A binder for this site has to cover greasy aromatic rings while also satisfying charged side chains and exposed backbone groups in flexible loops. The target is a bacterial RiboL-PSP-HEPN domain-containing protein, and the site brings together its two chain ends: a phenylalanine-rich stretch near the start and a tail near the finish. The binder is a nanobody, whose three CDR loops do most of the work. Each mutant was built on the baseline, meaning the best design so far, and replaced it only if predicted to bind better. Structures and outcomes alike were computed, by comparing how a structure prediction model scored each interface; nothing was measured.

Target sequence: MEQFDFFGQQLFEEAKYYLENAKLESENAAKAEAFMHASLLLGMSALEAYVNSISEELCKSFNLSIYERSLLSEKQIKINNGSLDLSSSLKMIRLIDRIEFIYCKYSHKAITNEDEWDRSIKQTIDLRNNLVHPKTKIQISYTQVETALNSILNTVNKLFNAVYKQNVPIFNYGLQSIYLE

Starting nanobody, the first baseline: QVQLVESGGGSVQAGGSLRLSCAASGYTSSIKIMGWFRQAPGKEREGVAALIPKYGSTYYADSVKGRFTVSLDNAKNTVYLQMNSLKPEDTALYYCAAAKRLPFRAYPPGEYDYWGQGTQVTVSA

Predicted complex (target, then binder):
């Protein structure tokens, strides 16, 4: 990564900090719930920021087809004077599809039912979706958000190992934020 | 109210080594990241290395990976930049910087809150 880009890490540190604040808030359940909602949404934003950062770096490679570049950059393919090219128009691609594509292509492995990390991140995405598009009245617990943040961290680490052959720098620090003293 | 003071700059032949120091004082518990920047004449200030004190994690520009090492002495609140295998293109004014939050990608110097005055490194052929 170039120029000390910490955007994904910054968002994830904030997600961890809000979860810490939710744990410390024992008197006001509504306030604790607000912290948990912020934590989950920031955690999901961090995941997307990491995926975008990895995708951007991979698009600099000569080894990608136009279809792979379109998927990673979220840009439509157009025909320009008889040649295939990327347009400036955006194309919505599901986050999970981008994650699974990066993992499989760069790890050279298929995803199987042994890959608990893939099942866990799908559950985390579902939890976020239920928060913003509720079908029923649900309460989000501290444990659910804690599990979601761990799933996000593990997923980012899977992508880092597939692409960079090393752990994401924050992997071993778990859910303790840079801000809590 | 953080003060940063660099030292250790100087002149060296290509292939040589130097060690820069950055002593932090004041409200140092507010610092979440410390970094080294450099600026050659007529060029933009660029990031060289960074360290997150709480984690001890380190980050390097591609141009210095494998040659430079950043480290922290927590007891002295001092960050070091060990520069090995120096090249003439490493010649620059080197700055220590610190921030209260992690910087964004787009304009790294503008996101740092505290700066030292700089120390000159000159590498002759």

Residues are numbered sequentially along each chain, not by an antibody scheme.

The first mutant carried R101K, P103Y and F104I, all in CDR3. In the baseline, R101 formed a salt bridge with the target's E14, P103 packed against its F6, and F104 lay against its F7 and Q10. For the R101K, P103Y, F104I variant, binding to the target probably deteriorated, and by a wide margin, so the baseline stayed. The model gave no reliable placement for the new side chains, so their contacts are unknown. One possible reason is that tyrosine was too bulky where compact proline had met F6.

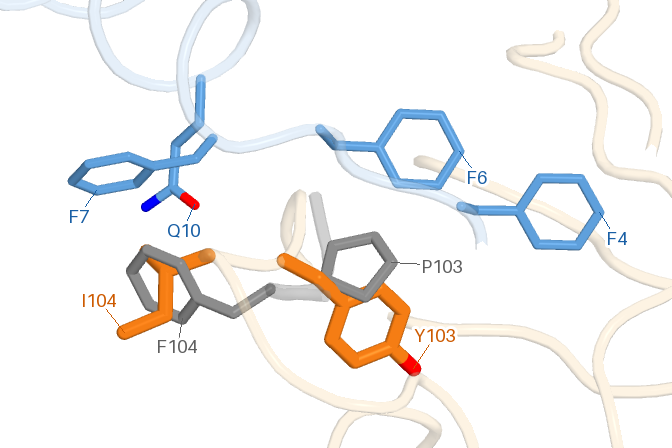
F104I and P103Y near the target's F4, F6, F7 and Q10, with old side chains in gray, new ones in orange and target residues in blue. Dashes in these pictures mark polar contacts in a single prediction; the text follows the consensus of the predictions, so the two can differ.

The next mutant combined G56L and S57I in CDR2 with P103M in CDR3. Neither G56 nor S57 had a steady contact with the target, while P103 packed against the target's F6. Together, G56L, S57I and P103M probably impaired binding, and the baseline was kept. Again the pose was too uncertain to read contacts from. Leucine put a bulky side chain where glycine had none, which may have disturbed the loop.

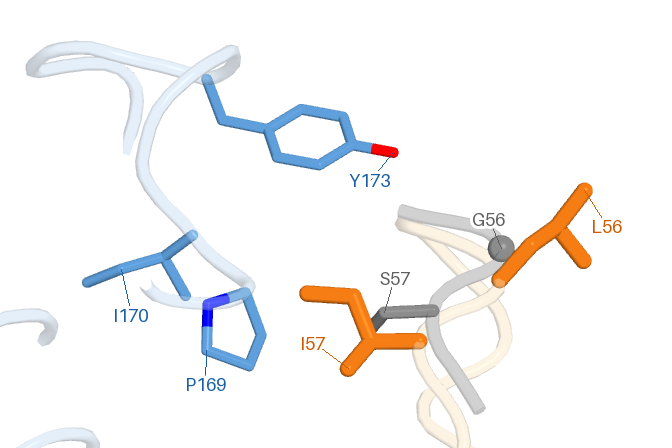
G56L and S57I near the target's P169, I170 and Y173.

K54R, Y55Q and R105K came next. K54 packed on the target's Q176 and I178, and its side chain hydrogen-bonded to the backbone of S177 and L180. Y55 was the busiest residue: its side chain hydrogen-bonded to E13, K16 and the backbone of Q176 and I178, its own backbone bonded to Y173, and it packed on E13, Y173 and I178. R105 packed on D5 and formed salt bridges with D5 and E56. What the three mutations did to binding, by prediction, was leave it about as it was, and they were not carried forward. R54 kept the lysine's contacts and added a salt bridge to E181. Q55 kept the E13 and Y173 hydrogen bonds and some packing but lost the rest, and K105 kept only the salt bridge to D5. The binder's S57 gained contact with Y173, while R101 lost its salt bridge to E14. The gains and losses may simply have offset each other.

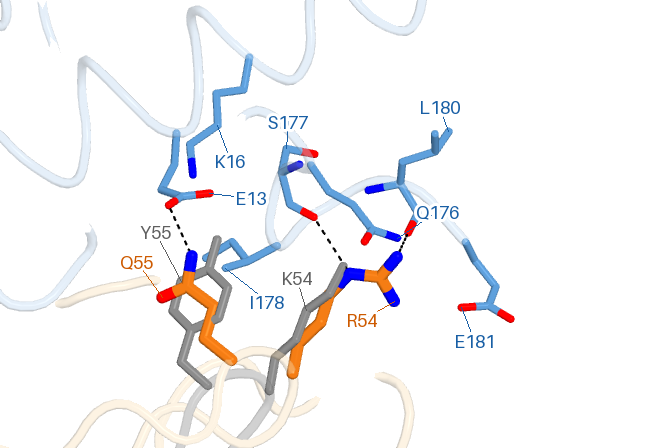
K54R and Y55Q near the target's E13, K16, Q176, S177, I178, L180 and E181.

S29N in CDR1 was then paired with R105M in CDR3. S29 had no steady target contact; R105 still held its salt bridges to the target's D5 and E56. The mutant's affinity probably sank below the baseline, which remained in place. No dependable pose came out. Methionine is uncharged and cannot form those salt bridges, a plausible cost, though S29N was not tested apart from it.

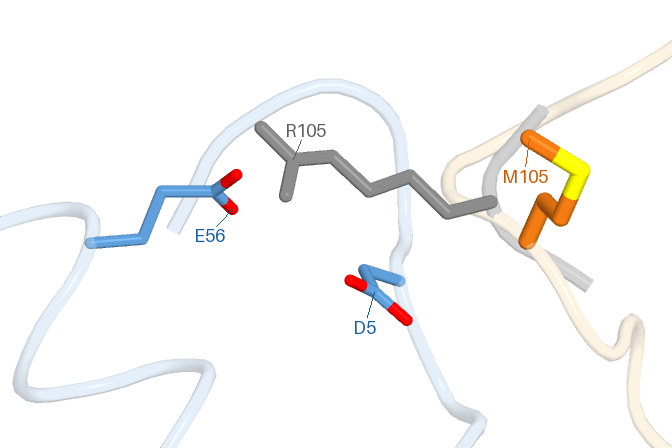
R105M, laid onto the baseline's pose, near the target's D5 and E56.

Y59M and P103D changed two residues that met the target's phenylalanines: Y59 packed on F4 and F6, and P103 on F6. The pair appeared strongly detrimental to binding in the prediction, and the baseline stood. The new contacts could not be resolved. Aspartate would have set a negative charge against the nonpolar ring of F6, which may have contributed.

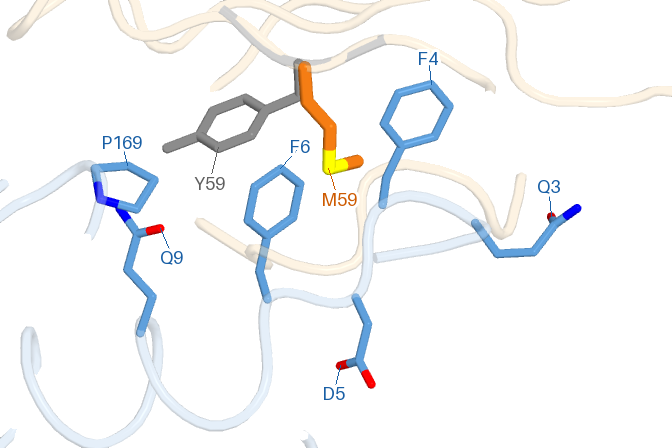
Y59M, laid onto the baseline's pose, near the target's Q3, F4, D5, F6, Q9 and P169.

The following mutant held K32E, S57W and L102Q, one mutation in each CDR. K32 packed on the target's I178 and Y179, S57 had no steady contact, and L102 nestled among F6, Q9, Q10 and I178. For this variant, binding to the target probably deteriorated sharply, leaving the baseline unchanged. With no trustworthy pose, only chemistry offers a hint: glutamine is more polar than leucine, and so less suited to F6 and I178.

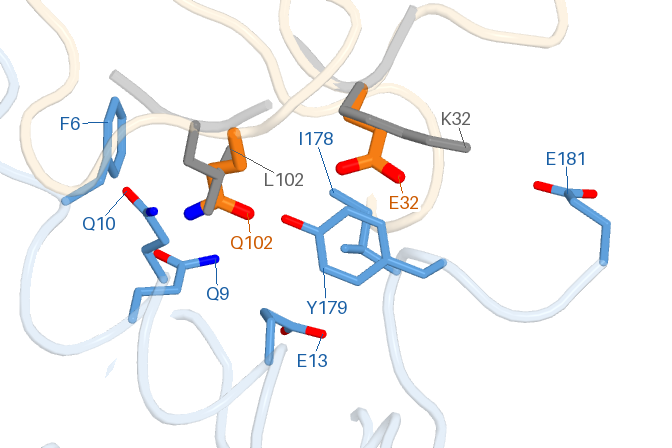
K32E and L102Q, laid onto the baseline's pose, near the target's F6, Q9, Q10, E13, I178, Y179 and E181.

L102 was changed again, this time as L102Y, alongside R105K and P108V. L102 still packed on the target's F6, Q9, Q10 and I178, R105 still paired with D5 and E56, and P108 had no steady contact. The combination probably impaired binding severely, and the baseline held. The model did not settle on a pose. Since R105K had been tolerated in an earlier combination, the bulkier tyrosine at 102 is a reasonable suspect, but P108V cannot be excluded.

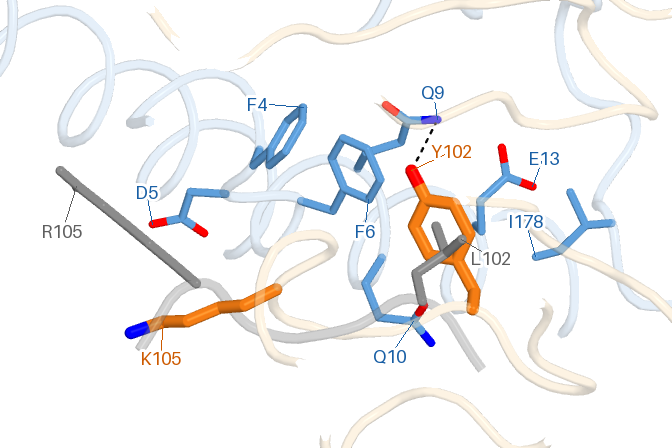
L102Y and R105K near the target's F4, D5, F6, Q9, Q10, E13 and I178.

The next mutant joined S57L with F104K and R105M. S57 had no steady contact, F104 packed on the target's F7 and Q10, and R105 made its salt bridges to D5 and E56. What the three mutations did to binding, by prediction, was strengthen it greatly, and the mutant became the new baseline. L57 packed on P169, I170 and Y173. K104 packed on F7, and its backbone hydrogen-bonded with the backbone of F6 and F7. M105 packed on Q3 and D5. Elsewhere, the binder's L102 gained a backbone hydrogen bond to Y179, and Y107 packed on Q3. The new nonpolar surface at 57 probably helped, but the three mutations were never separated.

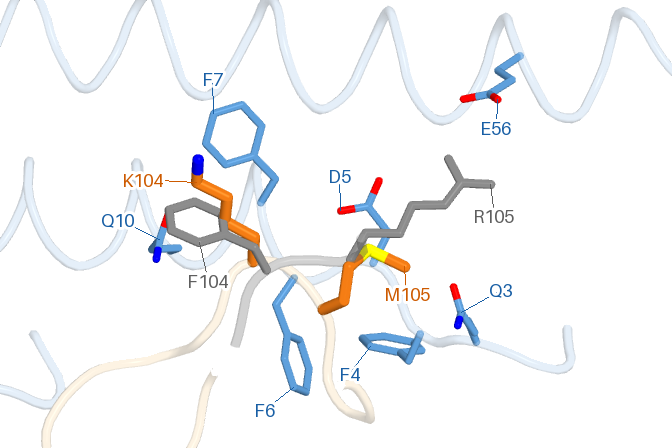
F104K and R105M near the target's Q3, F4, D5, F6, F7, Q10 and E56.

Y107W and P108D followed, on the new baseline. Y107 packed on the target's Q3, while P108 had no steady contact. The mutant's affinity probably rose above the baseline, a plain gain, and both mutations were carried forward. W107 packed on Q3 and F4, and its backbone hydrogen-bonded to Q3. D108 only grazed Q3, and L102 lost its backbone bond to Y179. Tryptophan's larger aromatic surface is the likelier source of the gain, though P108D was not isolated.

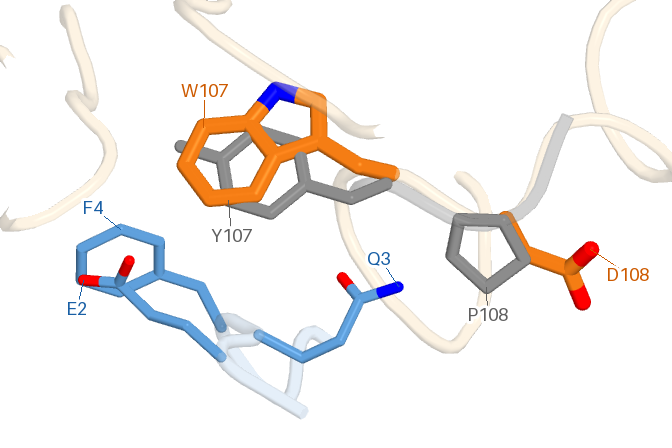
Y107W and P108D near the target's E2, Q3 and F4.

L57K, K104F and D108P then altered three recently changed positions, the last two returning to their starting residues. L57 now packed on the target's P169 and Y173, K104 packed on F7 and shared backbone hydrogen bonds with F6 and F7, and D108 touched Q3 only lightly. The set appeared heavily detrimental to binding in the prediction, so the baseline stayed. Contacts could not be assigned with confidence. Lysine's charge suits nonpolar P169 less well than leucine does, one possible reason among three mutations.

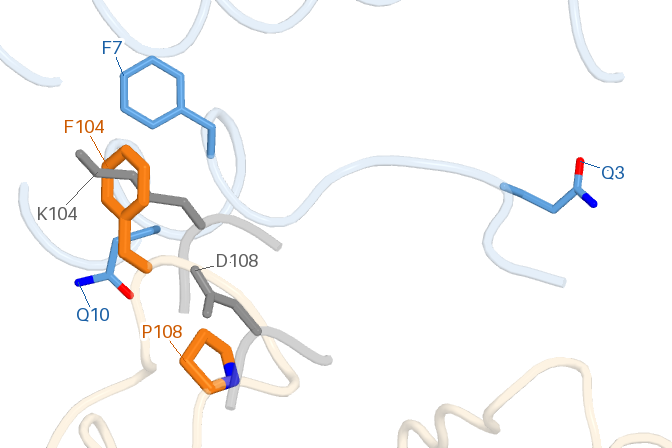
K104F and D108P near the target's Q3, F7 and Q10.

Y27W in CDR1 was joined to Y59I in CDR2. Y27 had only a slight contact with the target's E181, whereas Y59 packed on F4 and F6. For the Y27W, Y59I variant, binding to the target probably deteriorated, again by a lot, and the baseline was retained. The pose was unreliable. Isoleucine has neither tyrosine's aromatic ring nor its hydroxyl, which may matter beside two phenylalanines.

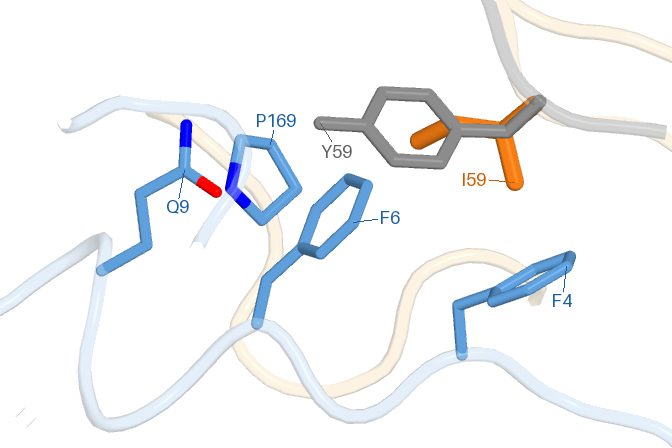
Y59I, laid onto the baseline's pose, near the target's F4, F6, Q9 and P169.

K54F, L57V and A106V were tried together. K54's side chain hydrogen-bonded to the backbone of the target's S177 and L180 and packed on I178; L57 packed on P169 and Y173. A106 packed on F4 and F6, with backbone hydrogen bonds to Q3 and F4. The trio probably impaired binding severely, and the baseline was kept. F54 packed on Q176 and I178 but lost both hydrogen bonds, V57 had only a faint contact with P169, and V106 lost its bond to Q3. In the rest of the binder, I52 gained packing on F6, I33 lost its own, and Y55 and K104 each lost a hydrogen bond. Phenylalanine's side chain cannot hydrogen-bond as lysine's does, a likely part of the loss.

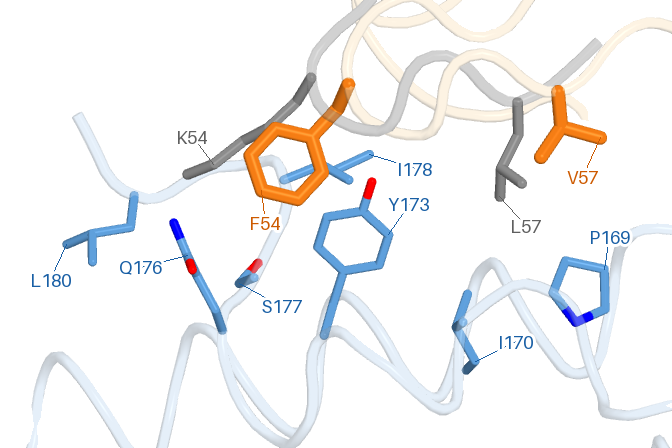
K54F and L57V near the target's P169, I170, Y173, Q176, S177, I178 and L180.

L57Y, K100G and K104R made up the next mutant. L57 packed on the target's P169 and Y173, K100 had a marginal contact with Y179, and K104 held F7 and its backbone bonds to F6 and F7. What these mutations did to binding, by prediction, was weaken it greatly, and the baseline did not change. Y57 kept P169 but lost Y173, G100 kept its marginal contact, and R104 lost only the bond to F7. Such small changes do not explain so large a drop.

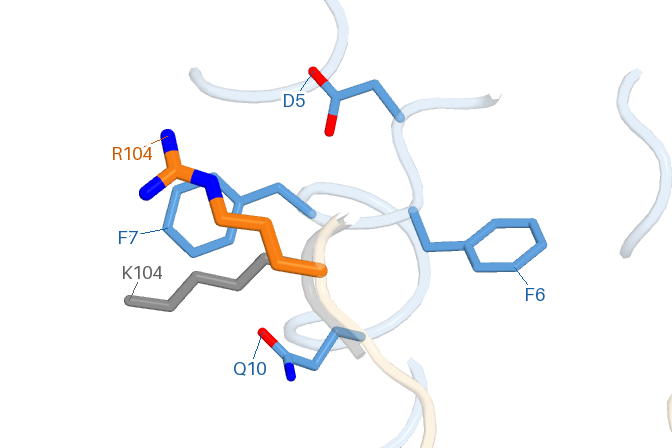
K104R near the target's D5, F6, F7 and Q10.

L57S and M105R came next. L57 packed on the target's P169 and Y173, and M105 on Q3 and D5. The mutant's affinity probably sank below the baseline, which was not replaced. S57 made only slight contact with Y173. R105 brushed F4 and F6 without regaining the starting arginine's salt bridges, and R101 lost its packing on Y179. Serine's small, polar side chain offers little nonpolar surface, which may account for part of the loss.

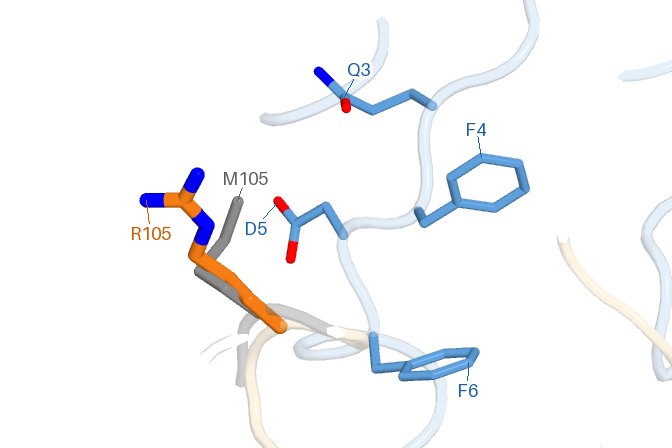
M105R near the target's Q3, F4, D5 and F6.

S30K and K32D in CDR1 were combined with L57W. S30 had no steady contact. K32 packed on the target's I178 and Y179, and its side chain hydrogen-bonded to the backbone of I178; L57 packed on P169 and Y173. The combination appeared strongly detrimental to binding in the prediction, and the baseline remained. No firm contacts emerged. Aspartate is shorter than lysine and opposite in charge, so it may have been unable to replace K32's contacts.

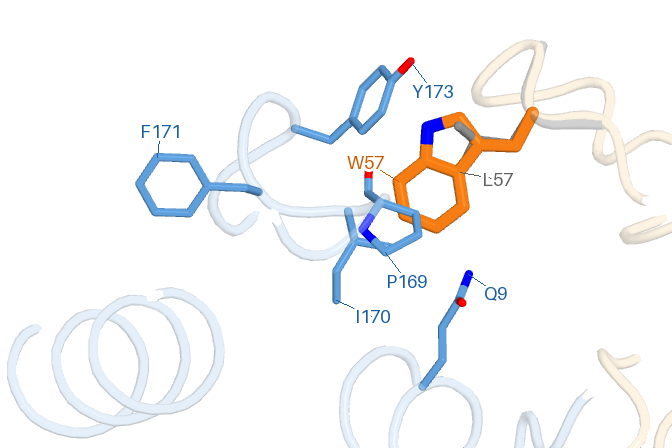
L57W, laid onto the baseline's pose, near the target's Q9, P169, I170, F171 and Y173.

Y59F and R101T formed one more mutant. Y59 packed on the target's F4 and F6, and R101 on Y179. For this variant, binding to the target probably deteriorated markedly, and the baseline was left as it was. The pose was too uncertain to show what changed. Phenylalanine keeps the ring and loses only a hydroxyl that had no listed bond to the target, so the contacts do not explain the result; threonine's shorter reach at 101 may have contributed.

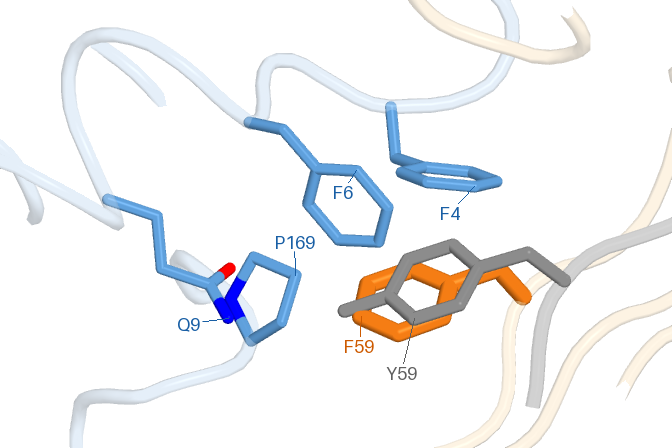
Y59F near the target's F4, F6, Q9 and P169.

The best design was therefore the baseline carrying S57L, F104K, R105M, Y107W and P108D, predicted to bind far more strongly than the starting nanobody.

Best design: QVQLVESGGGSVQAGGSLRLSCAASGYTSSIKIMGWFRQAPGKEREGVAALIPKYGLTYYADSVKGRFTVSLDNAKNTVYLQMNSLKPEDTALYYCAAAKRLPKMAWDPGEYDYWGQGTQVTVSA

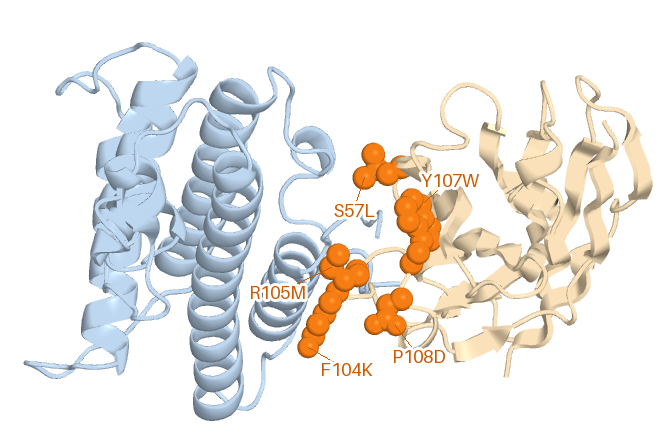
The whole complex, with the target in pale blue, the binder in pale orange and the side chains that differ from the start as orange spheres.

The predictions favor a binder that grips both chain ends of the target. Near the first, Y59, P103, A106 and W107 cover F4, F6 or Q3, and the backbone of K104 and A106 bonds to the loop. Replacements at 59 and 103 always lost, though always in company, so tyrosine and compact proline look worth keeping. The aromatic at 107 seems best large.

Near the tail, the predictions favor leucine at 57, against P169 and Y173. Lysine, valine, tyrosine, serine and tryptophan all did worse in its place, each alongside other mutations. Leucine also looks best at 102, and lysine at 32. Position 54 wants a long, positively charged side chain that can reach the tail's backbone: arginine was tolerated, phenylalanine was not. Y55 makes many contacts, yet glutamine was tolerated there in one combination.

Positions 104 and 105 are less clear. Lysine and methionine arrived together with L57, and R105M had done worse in an earlier pairing, so their value may depend on their neighbors. The predictions advise against acids at 32 and 103, polar or bulkier replacements for L102, and added bulk at G56, all with the doubt that comes from mutations tested in groups.